# Editing an antibody Fv against a translation initiation factor 3 domain

The target is a translation initiation factor 3 C-terminal domain-containing protein from Pentapetalae, possibly a single domain of it: MDLKELKMGYNIDVHDYSVRLKAAQKFLKDGDKVKVIVNLKGRENEFRAKAVELLKQFQIDVGELATLEGKNFKDRNMFIVLVPNKILLQKAQDQPKEND

The starting binder is an antibody Fv: VH: EVQLVESGGGLMRPGGSLKLSCAASGFTLSRYWMSWVRQTPEKRLEWVAYISLGDDDTYYADTEKGRFTISRDNAKNTLYLQLSSLKIEDTAMYYCVRLTTVVKPIYYWGQGTSVTVSS VL: DIKMTQSPSSMYASLGERVTFTCKASQDIVSWVSWFQQRPGKSPKTLIYRASNLADGVPSRFSGSGSGQDYSLTISSLEYEDMGVYFCLQDVLEPETFGGGTKLELK

This is the structural model for those sequences.
Amino acid sequence: MDLKELKMGYNIDVHDYSVRLKAAQKFLKDGDKVKVIVNLKGRENEFRAKAVELLKQFQIDVGELATLEGKNFKDRNMFIVLVPNKILLQKAQDQPKEND
Amino acid sequence: EVQLVESGGGLMRPGGSLKLSCAASGFTLSRYWMSWVRQTPEKRLEWVAYISLGDDDTYYADTEKGRFTISRDNAKNTLYLQLSSLKIEDTAMYYCVRLTTVVKPIYYWGQGTSVTVSS
Amino acid sequence: DIKMTQSPSSMYASLGERVTFTCKASQDIVSWVSWFQQRPGKSPKTLIYRASNLADGVPSRFSGSGSGQDYSLTISSLEYEDMGVYFCLQDVLEPETFGGGTKLELK
């Protein structure tokens, strides 16, 4: 399980957003964690709520492929960390549980 | 069906300690962000703490200033809140909450457990 | 911190009346608002999420609207079971914050 990083601006256009969403979906299906980052600079700091909305929408659009592992909305380097849905990952791996 | 049942509340003196429990059923607690929210006697709702899935990342309201600890036992499907250095202003009904899902950000609330702090 | 202001703090209404609750945020919260109902002696229950989406099992007489800093919850025709306190919550910036609540009582 690797950590993949995807970066975007708070005002990202539809096409660039779609490219990143498709990449995240692929990484999650491969069993990787995805860190989605919005970095606010200078005058962009006043758009913090829009950046959070974008990160929350990204999580919604990824849907059942992932669950939220972590977030940071307080710093200029704002992010979410998405992990593959454990139920889907467990079913796909079909591994026996450890017993004593 | 999702159910959250809190217990462990009571009457305490200032400076005391108390551990609240929240037994979860109808879902696997470790797959969700969980939280404690309290309601004061004035009926105001306040976030107290939340805990992430997996790595037990914890987040606390500034008003606690390190006096409370959120934790869980996944084998028992149970969430905990350790209250320490209790103050009169900690008097509240404490609710266990399952946080929003990816598709529908719906909060599931427990029935609450009462904590009263008085001299 | 984002302050959520609910007004009035209490109101009286008759069965069948249209009732509107308001919630004002101290800054733009981009429609990340939830509304909760707390009936007497009960825990809170989610009515609306993301400003206007009705939660499962909530009667259609409830609706939400608003944008920016200003949000509303409306009951189109008040029923007896609607008595209680109504809270809003912003969930866009930490710390997530609740409004002070509006108590609804029957005339």

Residues are numbered sequentially along each chain, not by an antibody scheme. All structures are models, and each edit's effect on binding is assessed by computation, not experiment.

The site combines a target helix, spanning Arg48 to Ile60, with a strand from Thr67 to Lys71 and nearby loops. At the start, light-chain Val30, Trp32, Arg50, Val92 and Leu93 cover the helix. Heavy-chain Trp33 lies along the strand and hydrogen-bonds to the backbone of target Leu68. Light-chain Glu94 and Glu96 form salt bridges with target Lys71.

Step 1. Heavy-chain Asp57Asn/Lys104Glu is predicted to improve binding. Position 57, in CDR-H2, only grazes target Glu69 before and after, though removing its negative charge may ease repulsion. Position 104, in CDR-H3, has no steady contact in either form. Heavy-chain Ser52 gains a hydrogen bond to the target Glu69 backbone and heavy-chain Val103 meets target Ile60, while some light-chain packing on the helix is lost. Neither edit can be credited alone, and both are carried forward.

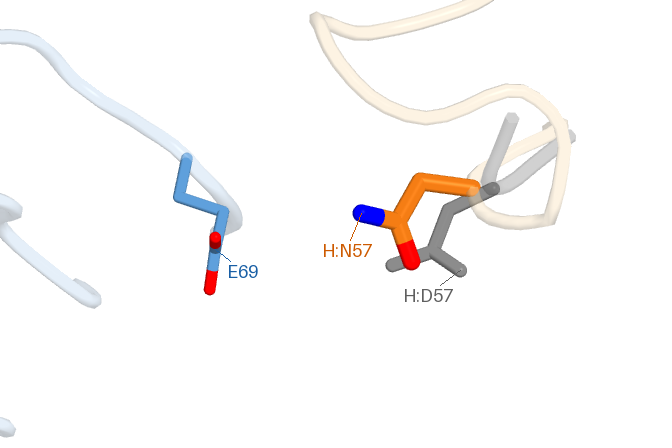
Heavy-chain Asp57Asn near target Glu69, with the old binder laid onto the new pose, the old side chain gray, the new one orange and the target residue blue. Only one of the repeated predictions is pictured each time, with dashes for its possible hydrogen bonds; some don't hold up in repeat predictions, and the text doesn't count them.

Step 2. Heavy-chain Tyr59Gly/Val103Ala leaves predicted binding about unchanged. Glycine gives up a marginal contact with target Gly70 and Lys71, while alanine keeps target Ile60 but no longer reaches Lys56. The larger side chains appear to add little in this pose. Neither edit is kept.

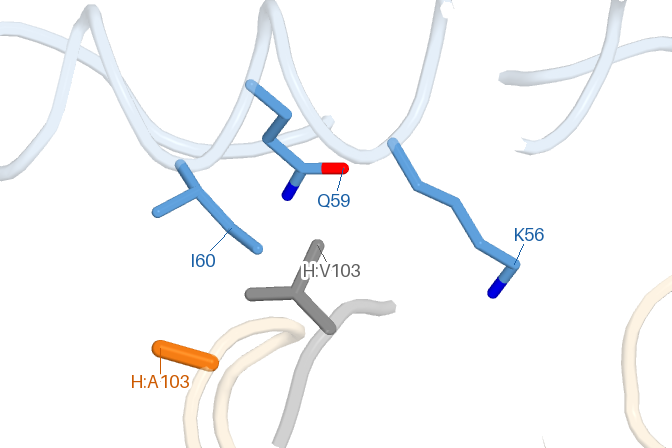
Heavy-chain Val103Ala with target Lys56, Gln59 and Ile60.

Step 3. Light-chain Val30Tyr outperforms the best design so far in silico. Valine at this CDR-L1 position rests against target Ala49 and Glu53, and tyrosine reaches Lys50 as well. Light-chain Trp32 and Arg50 also regain contact with target Ile60. The broad ring probably covers the helix more fully than a short, branched side chain can. The edit is kept.

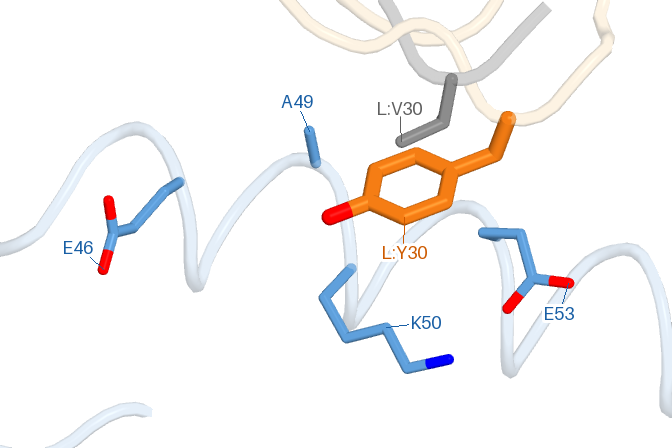
Light-chain Val30Tyr with target Glu46, Ala49, Lys50 and Glu53.

Step 4. Heavy-chain Asp56Glu/Pro105Ser is predicted to improve binding greatly. Direct contacts do not explain this: neither original residue touches the target steadily, nor does the serine, and the glutamate approaches the like charge of target Glu69. The pose shifts, however. Heavy-chain Asp62 gains a salt bridge with target Lys74, and heavy-chain Glu104 and the Val102 backbone both hydrogen-bond to target Gln59. Removing proline may let CDR-H3 settle differently, though that edit is not tested alone. Both edits are carried forward.

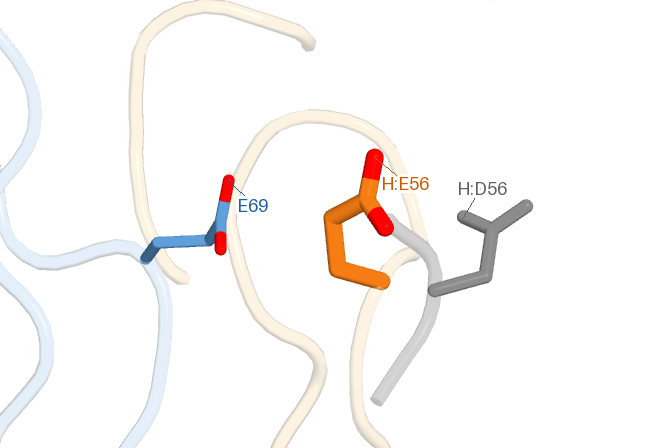
Heavy-chain Asp56Glu beside target Glu69.

Step 5. Heavy-chain Glu56Asp with light-chain Tyr30Val underperforms in silico. Aspartate withdraws from target Glu69, valine loses target Lys50, and the pose shifts. Any relief of repulsion seems too small to offset losing the tyrosine that helps in step 3. Both reversions are discarded.

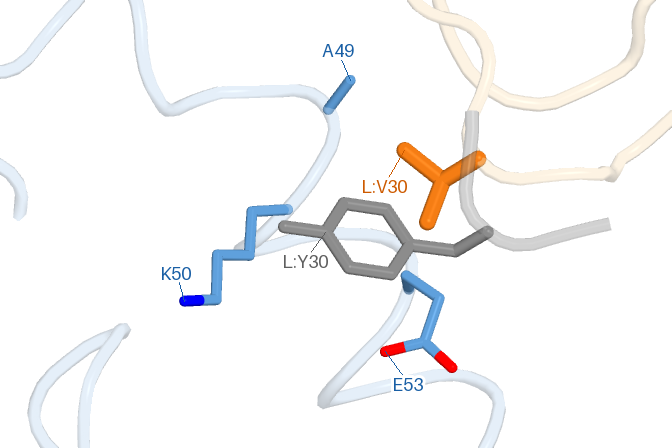
Light-chain Tyr30Val with target Ala49, Lys50 and Glu53.

Step 6. Heavy-chain Leu53Tyr with light-chain Glu94Asn is predicted to impair binding severely. Beforehand, the leucine skims target Thr67 and Leu68, and the glutamate lies against target Lys74. The variant cannot be placed reliably, so its contacts are unknown. Added bulk by the strand or lost charge near the lysine could be responsible. Neither edit is kept.

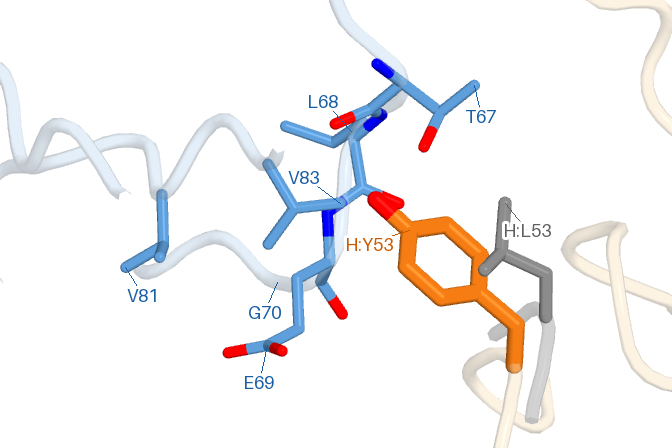
Heavy-chain Leu53Tyr laid onto the earlier design's pose, with target Thr67 to Gly70, Val81 and Val83.

Step 7. Heavy-chain Ser52Lys/Glu56Asn underperforms by a wide margin in silico. Where serine brushes target Glu69, lysine hydrogen-bonds to the target Lys71 backbone, and asparagine removes a like-charge pairing. Yet heavy-chain Asn57 loses its hydrogen bond to the target Glu69 backbone, and heavy-chain Tyr59 loses its packing on target Lys71. The salt bridge to target Lys74 passes from heavy-chain Asp62 to light-chain Glu94. Disturbing these neighbors apparently outweighs the local gains, and the pair is dropped.

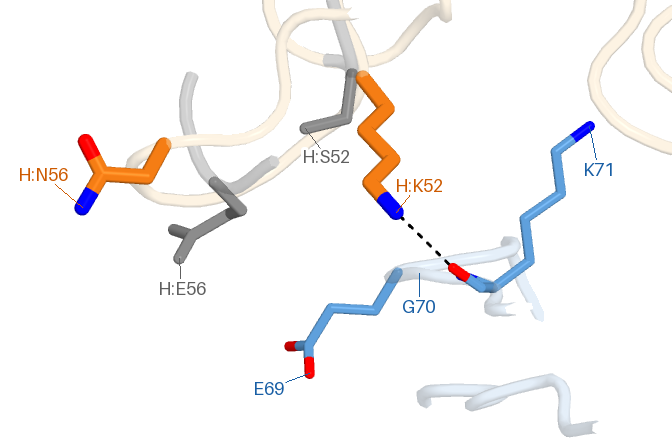
Heavy-chain Ser52Lys/Glu56Asn with target Glu69, Gly70 and Lys71.

Step 8. Light-chain Tyr30Val/Trp32Tyr is predicted to impair binding. Tryptophan hydrogen-bonds to target Glu53 and lies across Lys56 and Ile60. The smaller tyrosine touches the first two, but lacks the hydrogen bond and misses Ile60. Valine again gives up target Lys50. Both edits reduce coverage of the helix, so either may contribute, and neither is retained.

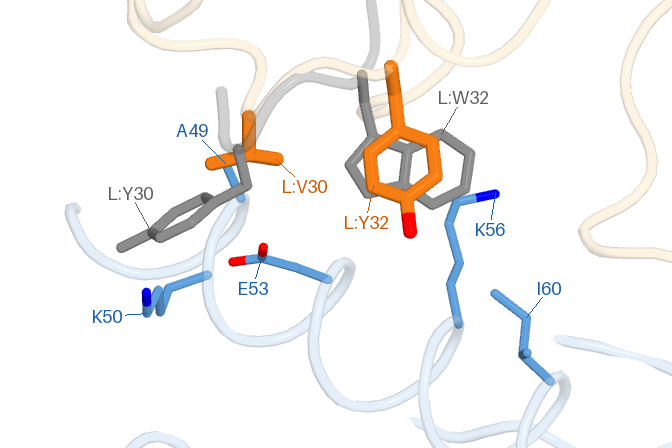
Light-chain Tyr30Val/Trp32Tyr with target Ala49, Lys50, Glu53, Lys56 and Ile60.

Step 9. Combining heavy-chain Glu104Lys with light-chain Tyr30Val greatly impairs predicted binding. Lysine still touches target Leu68 but lacks glutamate's hydrogen bond to Gln59, and valine loses target Lys50. The heavy-chain Asp62 salt bridge also disappears, although heavy-chain Tyr50 gains contact with target Lys71. The drop exceeds those in steps 5 and 8, which share the valine, suggesting that the glutamate matters in this pose. Both edits are rejected.

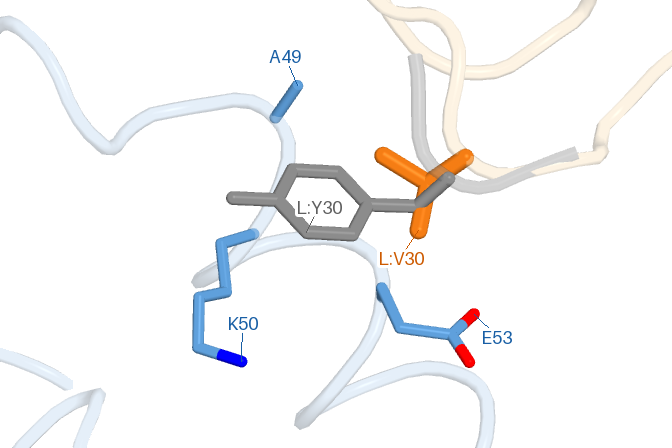
Light-chain Tyr30Val beside target Ala49, Lys50 and Glu53.

Step 10. Heavy-chain Ser52Arg with light-chain Trp32Glu falls far below the best design so far in silico. No dependable pose emerges. Glutamate would replace the ring spanning target Lys56 and Ile60 with a negative charge near Glu53. Arginine, like lysine in step 7, may be too long for the serine's place beside the strand. The pair is set aside.

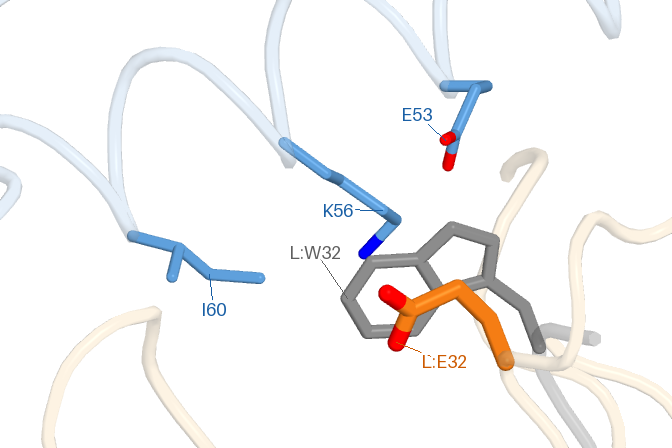
Light-chain Trp32Glu laid onto the earlier design's pose, with target Glu53, Lys56 and Ile60.

Step 11. Heavy-chain Asn57Gln with light-chain Val92Pro is predicted to impair binding sharply. Glutamine, one methylene longer, loses the hydrogen bond to the target Glu69 backbone. Proline, in CDR-L3, keeps target Val52 but loses Ala49. Light-chain Asp91 gains a salt bridge with target Lys56, while light-chain Trp32 loses its hydrogen bond. Altered reach at the strand and a more constrained loop are both plausible causes. Neither edit is kept.

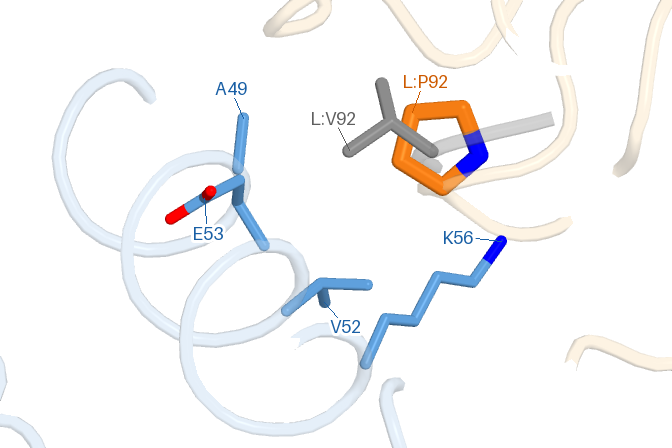
Light-chain Val92Pro with target Ala49, Val52, Glu53 and Lys56.

Step 12. Heavy-chain Arg31Trp with light-chain Tyr30His underperforms in silico. The new CDR-H1 tryptophan rests on target Ile87, which arginine hardly reaches, and histidine touches the same helix residues as tyrosine. However, light-chain Trp32 loses its hydrogen bond to target Glu53, which may cost more than the added packing returns. The edits are dropped.

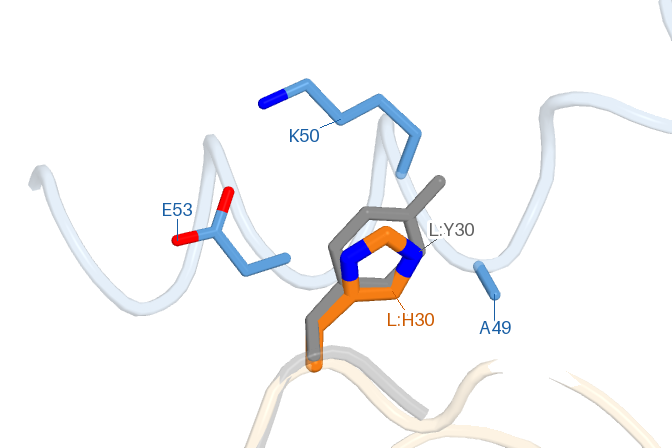
Light-chain Tyr30His with target Ala49, Lys50 and Glu53.

Step 13. Light-chain Asp28Leu makes little difference to predicted binding. Both side chains merely brush target Ala49, so this peripheral position seems tolerant of charged and nonpolar residues. The heavy-chain Val102 backbone loses its hydrogen bond to target Gln59 without evident cost. The edit is not adopted.

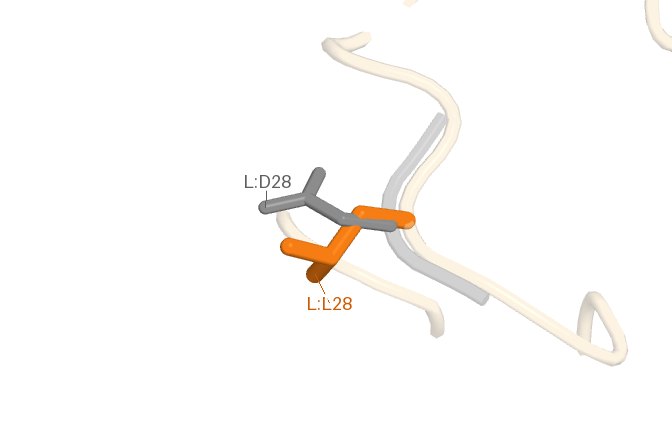
Light-chain Asp28Leu, with no target residue close enough to be drawn.

Step 14. Heavy-chain Leu53Tyr with light-chain Tyr30Val underperforms heavily in silico. The new tyrosine packs against target Thr67 and Val83, making more contact than leucine does. Meanwhile, valine loses target Lys50 and light-chain Trp32 loses its hydrogen bond. Together with step 6, this suggests that a ring at heavy-chain 53 is poorly tolerated, although it is never tested alone. Neither edit is retained.

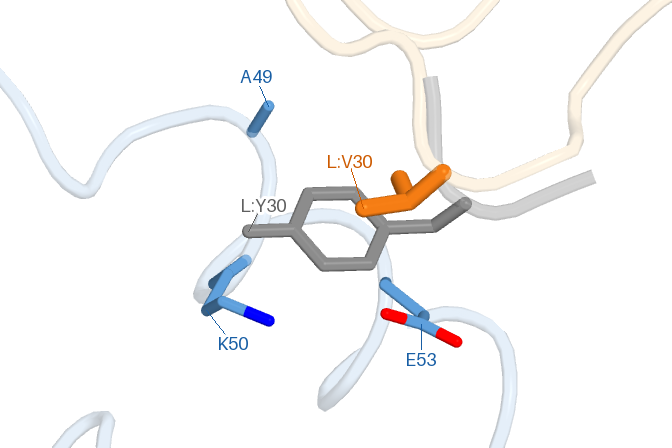
Light-chain Tyr30Val against target Ala49, Lys50 and Glu53.

Step 15. Light-chain Trp32Asp is predicted to impair binding greatly. Aspartate forms a salt bridge with target Lys56 but gives up the hydrogen bond to Glu53 and the packing on Ile60. The pose shifts, light-chain Arg50 leaves target Ile60, and heavy-chain Val102 loses its bond to target Gln59. This single edit suggests that an exposed charge pair cannot replace the broad surface of an indole ring. The tryptophan stays.

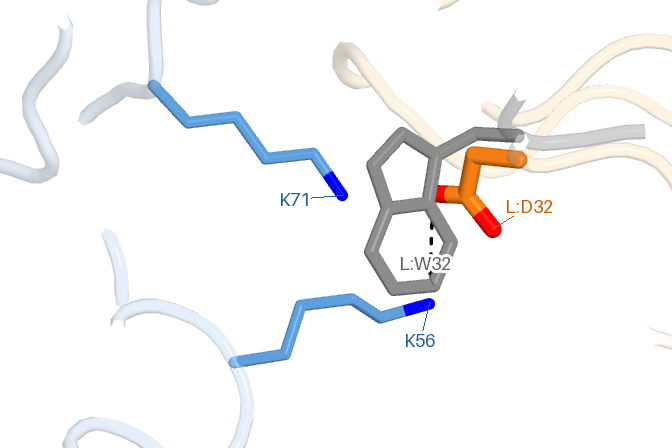
Light-chain Trp32Asp with target Lys56 and Lys71, the old binder laid onto the new pose.

Step 16. Heavy-chain Thr100Gly/Val102Ile substantially underperforms in silico. Beforehand, the threonine has no steady contact, while the valine rests on target Gly63 and bonds through its backbone to Gln59. The variant's position is too uncertain to assign contacts. Glycine may loosen CDR-H3, or isoleucine may crowd its close approach to the target. Both are discarded.

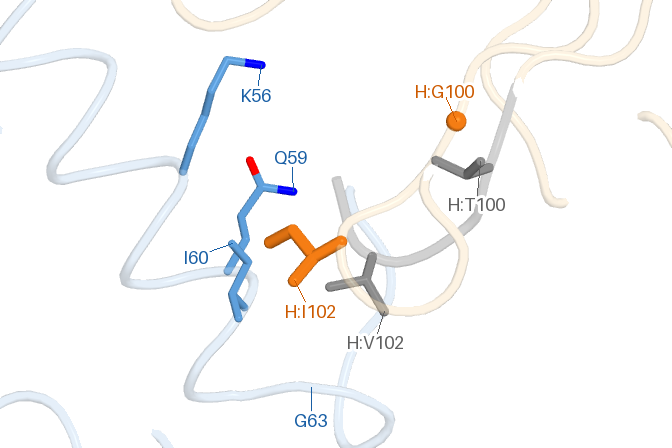
Heavy-chain Thr100Gly/Val102Ile laid onto the earlier design's pose, with target Lys56, Gln59, Ile60 and Gly63.

Step 17. Light-chain Trp32Ile/Val92Met severely impairs predicted binding. The original pair covers target Ala49, Val52, Glu53, Lys56 and Ile60, and the variant yields no trustworthy pose. Isoleucine is hydrophobic but lacks tryptophan's flat face and side-chain hydrogen-bond donor, which may account for the loss. Methionine's share is unknown. Neither edit is kept.

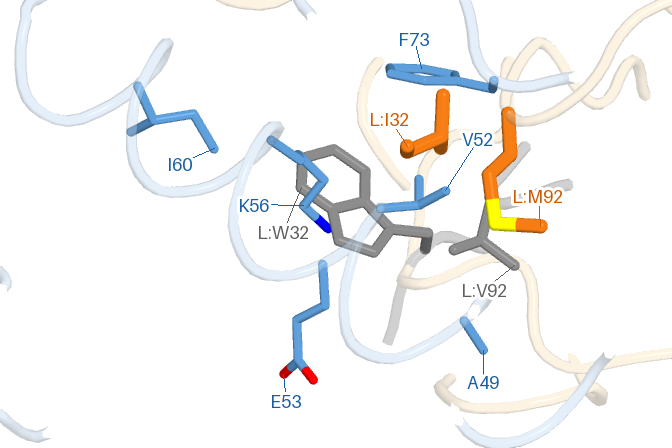
Light-chain Trp32Ile/Val92Met with target Ala49, Val52, Glu53, Lys56, Ile60 and Phe73.

Step 18. Heavy-chain Tyr59Asp with light-chain Arg50Trp greatly underperforms the best design so far in silico. Unlike in step 2, the tyrosine being replaced now lies against target Lys71 and hydrogen-bonds to its backbone. The CDR-L2 arginine hydrogen-bonds to target Gln57 and touches Ile60. The variant cannot be positioned with confidence, so loss of these interactions is only a plausible explanation. Both edits are rejected.

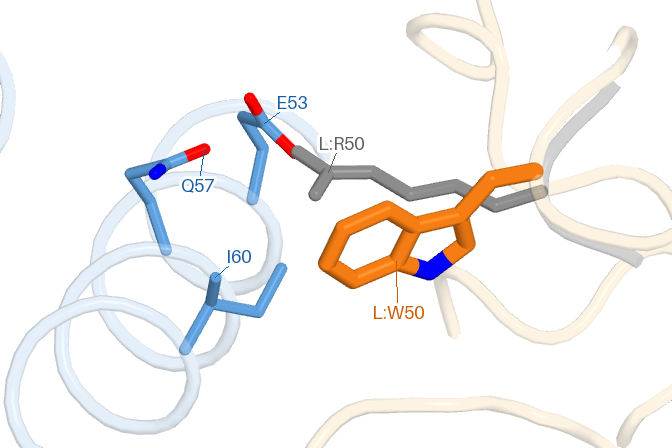
Light-chain Arg50Trp laid onto the earlier design's pose, with target Glu53, Gln57 and Ile60.

The best design overall comes from step 4 and far outperforms the start in silico, with a confidently modelled interface. It carries heavy-chain Asp56Glu/Asp57Asn/Lys104Glu/Pro105Ser and light-chain Val30Tyr: VH: EVQLVESGGGLMRPGGSLKLSCAASGFTLSRYWMSWVRQTPEKRLEWVAYISLGDENTYYADTEKGRFTISRDNAKNTLYLQLSSLKIEDTAMYYCVRLTTVVESIYYWGQGTSVTVSS VL: DIKMTQSPSSMYASLGERVTFTCKASQDIYSWVSWFQQRPGKSPKTLIYRASNLADGVPSRFSGSGSGQDYSLTISSLEYEDMGVYFCLQDVLEPETFGGGTKLELK

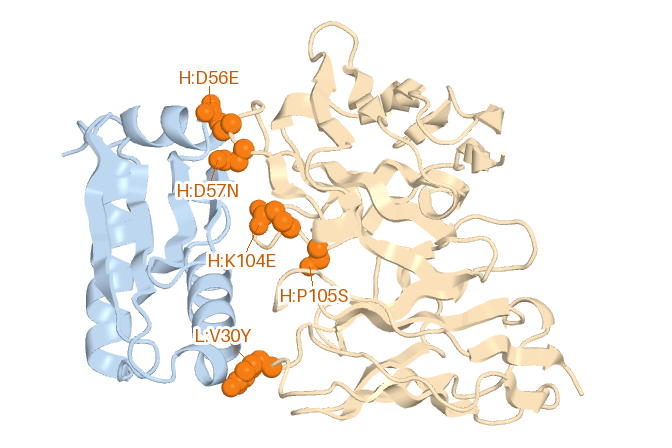
The final complex, with the target pale blue, the binder pale orange and side chains that differ from the start as orange spheres.

Along the target helix, the predictions favor large aromatic side chains: light-chain Tyr30 over target Ala49, Lys50 and Glu53, and light-chain Trp32 over target Glu53, Lys56 and Ile60. Single edits support both. Light-chain Val92 and Leu93 add nonpolar packing at one end, and light-chain Arg50 adds a hydrogen bond and packing at the other.

Elsewhere, the evidence comes from paired edits and modelled contacts. It favors side chains that hydrogen-bond to the target strand's backbone, namely heavy-chain Trp33, Asn57 and Tyr59, with acidic heavy-chain Asp62 facing target Lys74. In heavy-chain CDR-H3, it favors compact Val102 and a glutamate at 104 engaging target Gln59, in the pose reached with heavy-chain Glu56 and Ser105.

The predictions argue against smaller or acidic residues at light-chain 32 and, less certainly, long basic residues at heavy-chain 52 or a ring at heavy-chain 53. They also disfavor gaining one salt bridge or hydrogen bond at the expense of the contacts around it.